Designing a minibinder against a Loa loa DB domain

How can a small protein hold on to a surface that is partly oily and partly charged? The site in question, on a Loa loa protein containing the DB domain of unknown function, is mostly helical and mixes leucines and phenylalanines with acidic, basic and neutral polar side chains. A binder must cover the nonpolar patches without stranding polar groups away from water.

The target sequence is: MLVVPGLSIHPLSQFFSVCGTVDAEFAPCVQKEIADQIFYDCCKLYIKPECHELCRYETNRDMAQLLLLEIFHTKKCSLDNVPAVLYCASQNRDNRLCCRQFGLTSGKLGVRREFLRMCDPFHFYIPMLRDYDFVCLSNWNIIMYCHHGGLMY

The starting binder, 70 residues long, is: SRIERLADVIVKFVKEKQPELTQEEYDQLKKEQVEIAESGDYEFVKKYLRKILKDEDDVKHVLRLTMIIQ

Folding the sequences together gives this model.
Amino acid sequence: MLVVPGLSIHPLSQFFSVCGTVDAEFAPCVQKEIADQIFYDCCKLYIKPECHELCRYETNRDMAQLLLLEIFHTKKCSLDNVPAVLYCASQNRDNRLCCRQFGLTSGKLGVRREFLRMCDPFHFYIPMLRDYDFVCLSNWNIIMYCHHGGLMY
Amino acid sequence: SRIERLADVIVKFVKEKQPELTQEEYDQLKKEQVEIAESGDYEFVKKYLRKILKDEDDVKHVLRLTMIIQ
Repeated sequence: MLVVPGLSIHPLSQFFSVCGTVDAEFAPCVQKEIADQIFYDCCKLYIKPECHELCRYETNRDMAQLLLLEIFHTKKCSLDNVPAVLYCASQNRDNRLCCRQFGLTSGKLGVRREFLRMCDPFHFYIPMLRDYDFVCLSNWNIIMYCHHGGLMY
Repeated sequence: SRIERLADVIVKFVKEKQPELTQEEYDQLKKEQVEIAESGDYEFVKKYLRKILKDEDDVKHVLRLTMIIQ
């Protein structure tokens, strides 16, 4: 009989959660400083320097919204660069399960499926953002949390 | 006050694009930016933006910023 070592039974789940899994609420396996560097290094290869301020895993909702508003208000970085930023953040991983678990489906405009594409930009090519996609950017913190949590060493 | 702080950024952009608007028009814009968080009625905000902004590209830009701050 095969038993999975370290798998938590319900009363023990809080003691044996493996990073980056549903049971750990996708807590990251890669430390933020290292993750941010990986993200930024990808951005240096594919994205214009004026957009590089986006290239960190900002998971605080207020700070993420201010970051986006400041960059796009000043037109320092065009909103057309968001798909490339998402590509770099994802590191070629599908993080839709995390995004679904954290409720990236509460868009008032009914664009739930397009929200999930932002959590898997490698497999769902996003050539440009449509107007409905910008509602999803209000959840930048969730998208970044899930992409960070999906990183593997 | 997060919504009010973010709404002030949007009003500043509109002032730069349409400096001829009245203070009442800017105040109304800020009020609508704050209230959209409760209503979710982006078509209502778009109609107002079209009344005060001459350039459709500016309407689109401001609407996109409005969506981001939700």

All structures and binding effects described here come from computation, and none has been measured. The starting binder meets the target mainly through helices 1 and 4. Each design is made from the best one so far, called the reference, and compared with it.

1. True or false: making E16L, Y42N and R64D together costs the binder some of its binding. True, predicted binding falls, and the design has no reliable bound pose. In the reference, binder E16 grazes target H73, binder Y42 rests on target L109 and V135, and binder R64 lies against target L79 and F134 while forming a salt bridge with D131. An aspartate at 64 would face that acid with a like charge, and asparagine offers less nonpolar surface than tyrosine. Either could hurt, but the mutations are not tested separately.

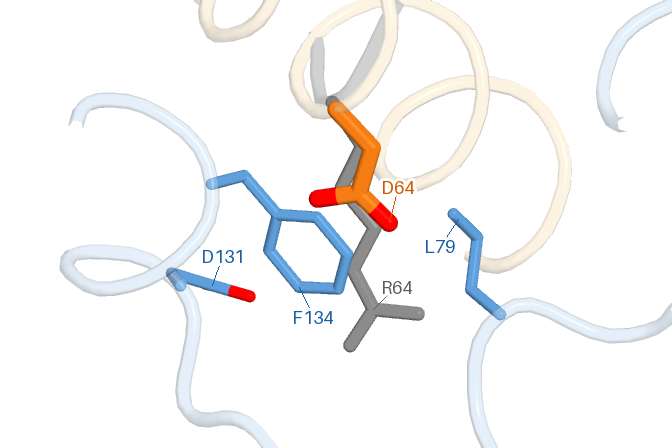
Overlay of R64D near target L79, D131 and F134, with the old side chain in gray, the new one in orange and target residues in blue. Here and below, any dashes link polar atoms that lie close in one sampled model; the discussion ignores those that don't recur across predictions.

2. How does R2N, in helix 1, change affinity for the target? It is predicted to raise it greatly. Binder R2 forms a salt bridge with target D62 and a hydrogen bond to Q65, but also sits near the positive target R61. Asparagine keeps the bond to Q65, hydrogen-bonds to the backbone of D62 and touches target L66. Elsewhere, binder H61 gains contact with target H73 and binder Q70 with target S138, while binder L6 eases off target L69. The gain may owe as much to this resettling as to relief of charge repulsion. This design becomes the reference.

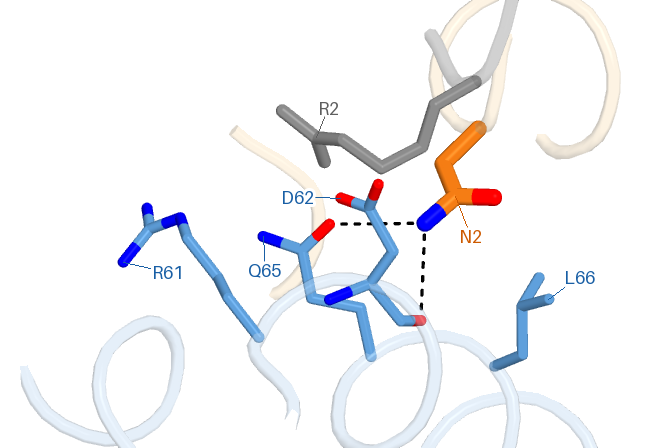
R2N with target R61, D62, Q65 and L66.

3. Suppose you are deciding whether to order the I69Q design: does it bind better or worse than the reference? Far worse, by prediction. Binder I69, at the end of helix 4, lies against target Q65. Glutamine might seem a natural partner for another glutamine, yet no dependable complex emerges. The position probably needs isoleucine's compact nonpolar surface.

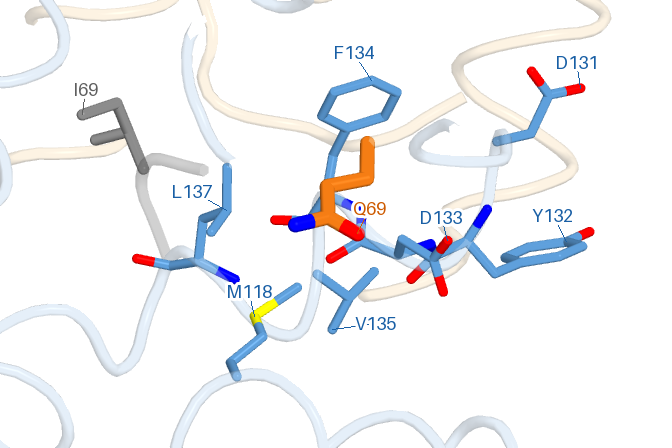
Overlay of I69Q, with target D131, F134, V135 and L137 among the residues drawn.

4. True or false: L6A weakens binding. True, the modelled loss is large. Binder L6, in helix 1, only brushes target L69, and alanine actually packs against it. However, binder L65 loses target L69, binder M67 loses target D131 and binder Q70 loses target S138, although binder I69 gains a backbone hydrogen bond to target Q65. Leucine may serve as a spacer that keeps helix 4 well placed.

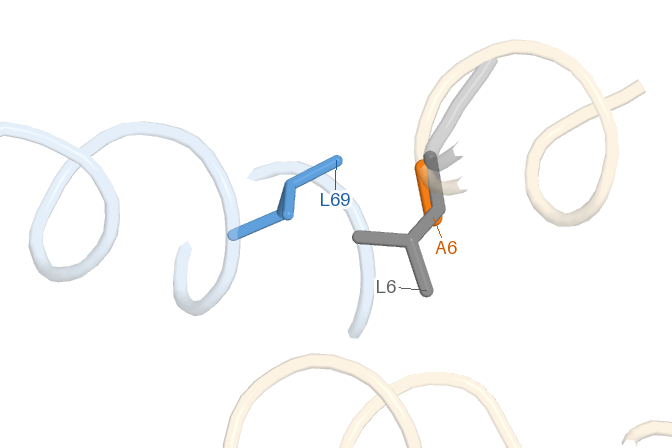
L6A with target L69.

5. What does M67K do to affinity? It is expected to lower it sharply. Binder M67, in helix 4, nestles among target D131, Y132, F134 and V135, and with lysine there the binder finds no convincing pose. Lysine is similarly long and might in principle pair with D131, but burying its charge against a largely nonpolar patch probably costs too much.

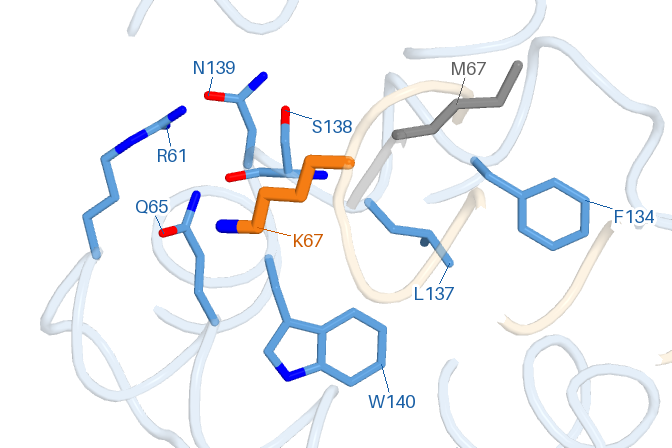
Overlay of M67K, with target R61, Q65, F134, L137 and S138 among the residues drawn.

6. Would an N2Y design bind better or worse than the reference? Much worse, the prediction says. Binder N2 hydrogen-bonds to target Q65 and the backbone of D62, whereas the tyrosine design cannot be placed with confidence. A rigid, bulky ring may be unable to bring its hydroxyl to the same partners.

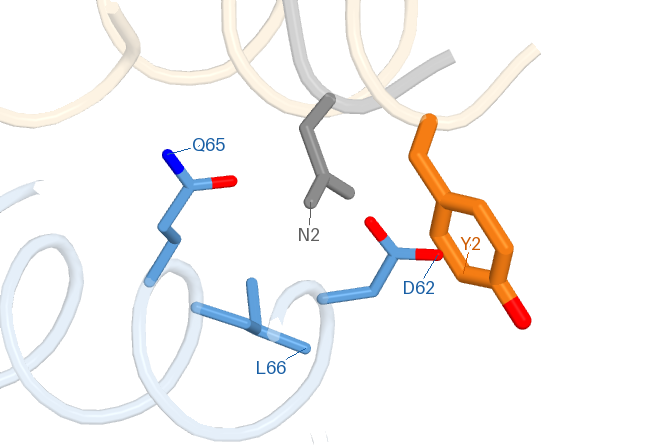
N2Y with target D62, Q65 and L66.

7. True or false: combining N2Y with R5Y and I69S costs binding. True, computed binding drops steeply and the pose is uncertain. Besides giving up the hydrogen bonds of binder N2, this design replaces binder R5, which skims target L66, and shrinks binder I69, which rests on target Q65. N2Y already does badly alone, so we learn only that the other mutations do not rescue it.

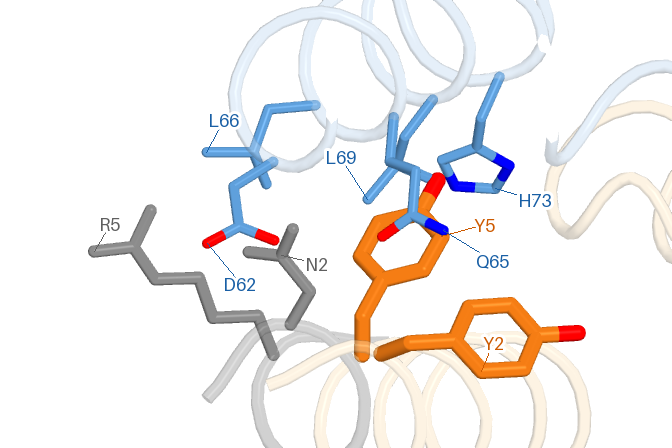
Overlay of N2Y and R5Y near target D62, Q65, L66, L69 and H73.

8. How does H61D affect affinity? The prediction is a large decrease. Binder H61, in helix 4, both packs against target H73 and hydrogen-bonds to it. Aspartate instead touches target F72 and forms a salt bridge with K75, while binder V9 and L65 also lose hold of H73. Helix 1 adjusts, with binder L6 meeting target Q65 and L66. An exposed salt bridge seems poor compensation for uncovering H73.

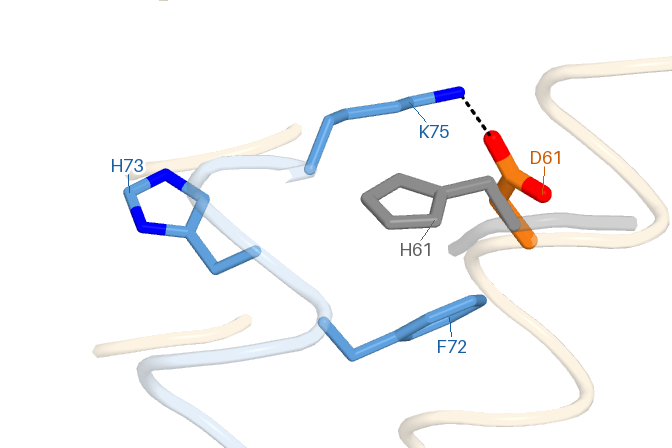
H61D with target F72, H73 and K75.

9. Is a design carrying H61N, M67Q and I68V a better or worse order than the reference? Worse, with much weaker predicted binding and no trustworthy pose. All three sit in helix 4, where binder H61 holds target H73, binder M67 covers the patch around target F134 and V135, and binder I68 fits among target L68, F72, F134 and L137. Each substitution looks mild, but together they remove a ring, add polarity and trim nonpolar bulk. Their separate shares are unknown.

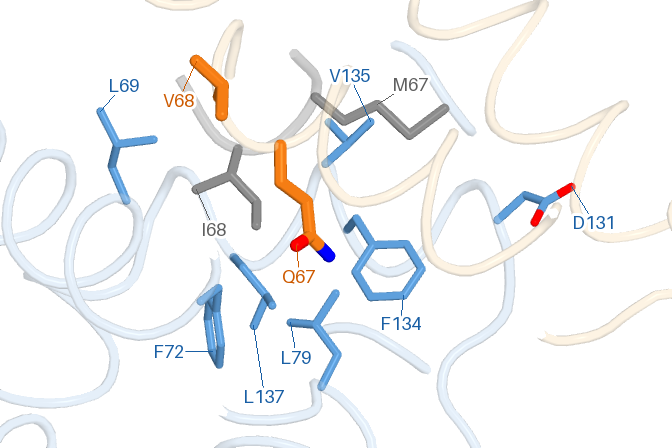
Overlay of M67Q and I68V near target L69, F72, D131, F134, V135 and L137.

10. True or false: N2R, V62Y and R64H together reduce binding. False, predicted binding improves. Binder R2 regains its salt bridge with target D62 and keeps the hydrogen bond to Q65, despite again lying near target R61. In helix 4, binder V62 has no lasting target contact, but tyrosine reaches target H73. Binder H64 stays on target F134, as arginine does, and exchanges contact with L79 for a hydrogen bond to D131. Binder R5 also pairs with target D62, and binder L6 settles on target Q65 and L66, while binder V9 leaves target H73 and binder I69 and Q70 give up contacts with target Q65. No single mutation can be credited, but arginine at 2 is evidently acceptable in this setting. All three carry forward in the new reference.

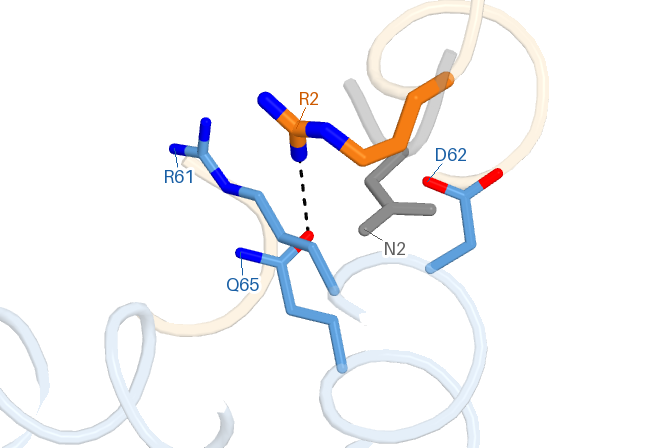
Overlay of N2R near target R61, D62 and Q65.

11. How do L6A, E16R and I36T together change affinity? They are predicted to lower it greatly, leaving no well-defined complex. Binder L6 now lies on target Q65 and L66, while binder E16 and, in helix 2, I36 only graze target H73 and L109 respectively. L6A is a reasonable suspect given design 4, though the others may contribute.

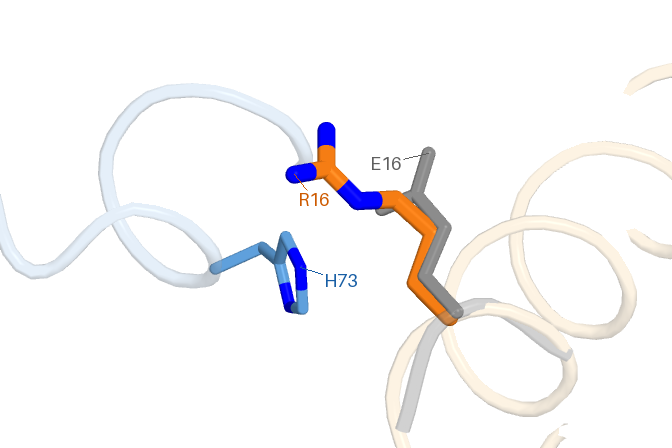
Overlay of E16R near target H73.

12. If you order L6F, should you expect better or worse binding? Considerably worse, as modelled. Phenylalanine keeps contact with target L66 but trades Q65 for D62. Further along, binder L65 gains target F72, and binder H61 loses its hydrogen bond to target H73. Since both smaller and larger side chains fare poorly, leucine's size probably helps set how the binder sits.

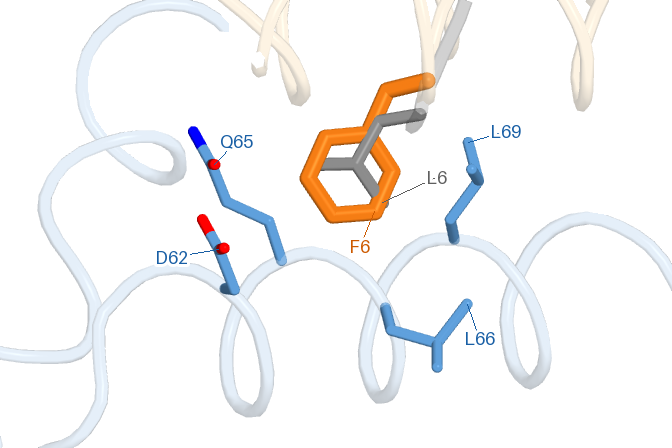
L6F with target D62, Q65, L66 and L69.

13. True or false: H61A costs the binder some binding. True, the predicted cost is heavy, and no reliable pose remains. Alanine can supply neither the hydrogen bond nor the ring contact that binder H61 makes with target H73. Read alongside H61D, this suggests that histidine itself matters, beyond simply avoiding a negative charge.

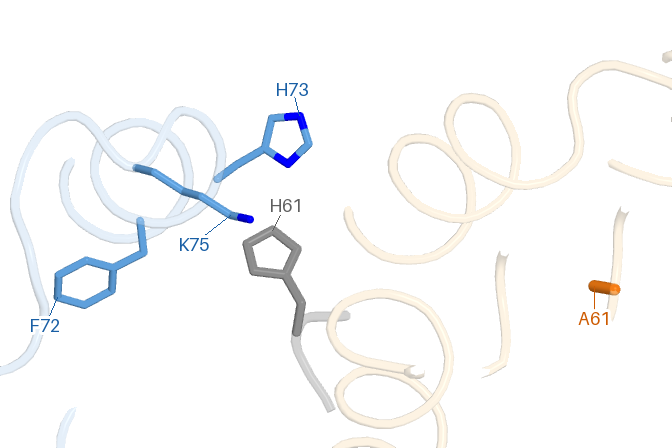
Overlay of H61A near target F72, H73 and K75.

14. What happens to affinity with A37W? It falls a long way in the prediction. Binder A37, in helix 2, only just reaches target L109, and tryptophan makes no consistent target contact. Meanwhile binder H61 lets go of target H73, and binder I68 of target F72. The local contacts do not explain this, though the large ring may disturb the binder's own packing.

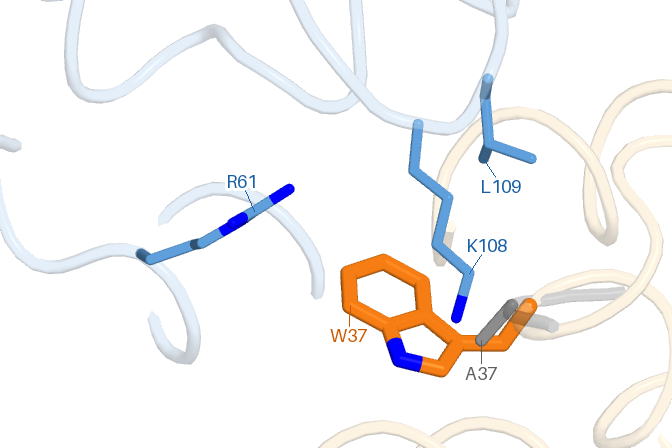
A37W with target R61, K108 and L109.

15. Would a design with F13S, L65V and M67K bind better or worse than the reference? Far worse, by computation, and its pose is unresolved. In the reference, binder F13 covers target H73, binder L65 spans target L69 and H73, and binder M67 lies on target F134 and V135. Every change reduces nonpolar cover. M67K is damaging alone in design 5, so the effects of the other two remain open.

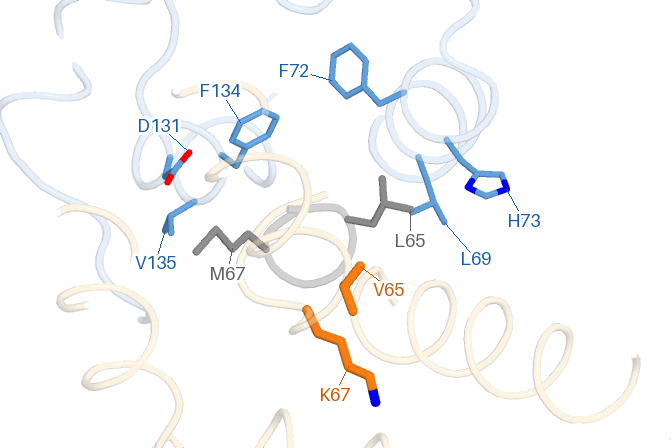
Overlay of M67K and L65V near target L69, F72, H73, D131, F134 and V135.

16. True or false: F13Q weakens binding. True, predicted binding declines. Binder F13, in helix 1, rests on target H73, whereas glutamine finds no stable partner. Binder R5 switches its salt bridge from target D62 to E70, binder R2 moves away from target R61, binder D58 pairs with target K75, and binder L6 gains target L69. These adjustments apparently do not replace an aromatic ring against H73.

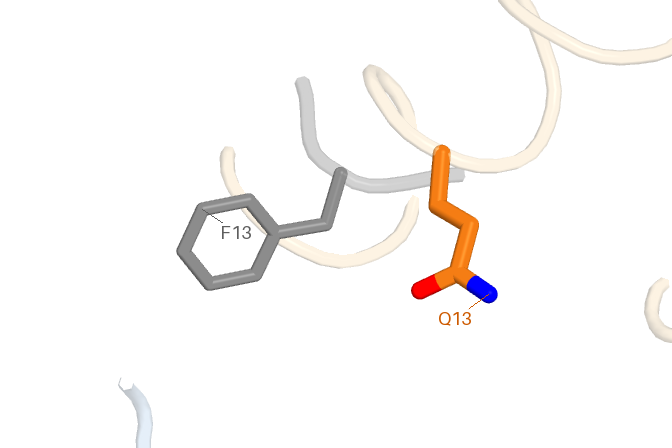
Overlay of F13Q, with no target residue close enough to be drawn.

The best design overall is design 10, which has a confidently modelled interface and is predicted to bind far better than the start. Because position 2 returns to arginine, it differs from the start only by V62Y and R64H.

Its sequence is: SRIERLADVIVKFVKEKQPELTQEEYDQLKKEQVEIAESGDYEFVKKYLRKILKDEDDVKHYLHLTMIIQ

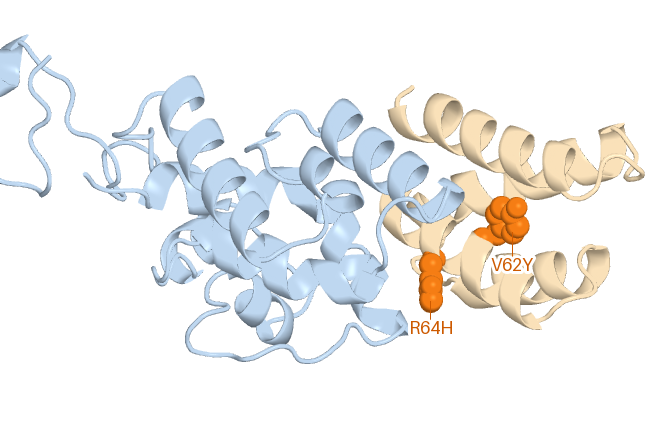
The whole final complex, with the target in pale blue, the binder in pale orange and side chains that differ from the start as orange spheres.

What, then, does this target want? The predictions favor nonpolar side chains at the end of binder helix 4: M67 on target F134 and V135, I68 among target L68, F72 and F134, and I69 on target L69, which binder V9, I10 and L65 also cover. They favor rings around target H73, with binder H61 supplying a hydrogen bond and F13 adding cover. Binder Y62 joins that cluster and H64 links target D131 and F134, although these two are supported only as a pair. In helix 1, the predictions favor leucine at 6 and, depending on the surroundings, asparagine or arginine at 2 to engage target D62 and Q65.

They disfavor lysine at binder position 67, glutamine at 13 or 69, aspartate or alanine at 61, alanine or phenylalanine at 6, tyrosine at 2 and tryptophan at 37. In these models, a new salt bridge does not make up for lost packing around target H73.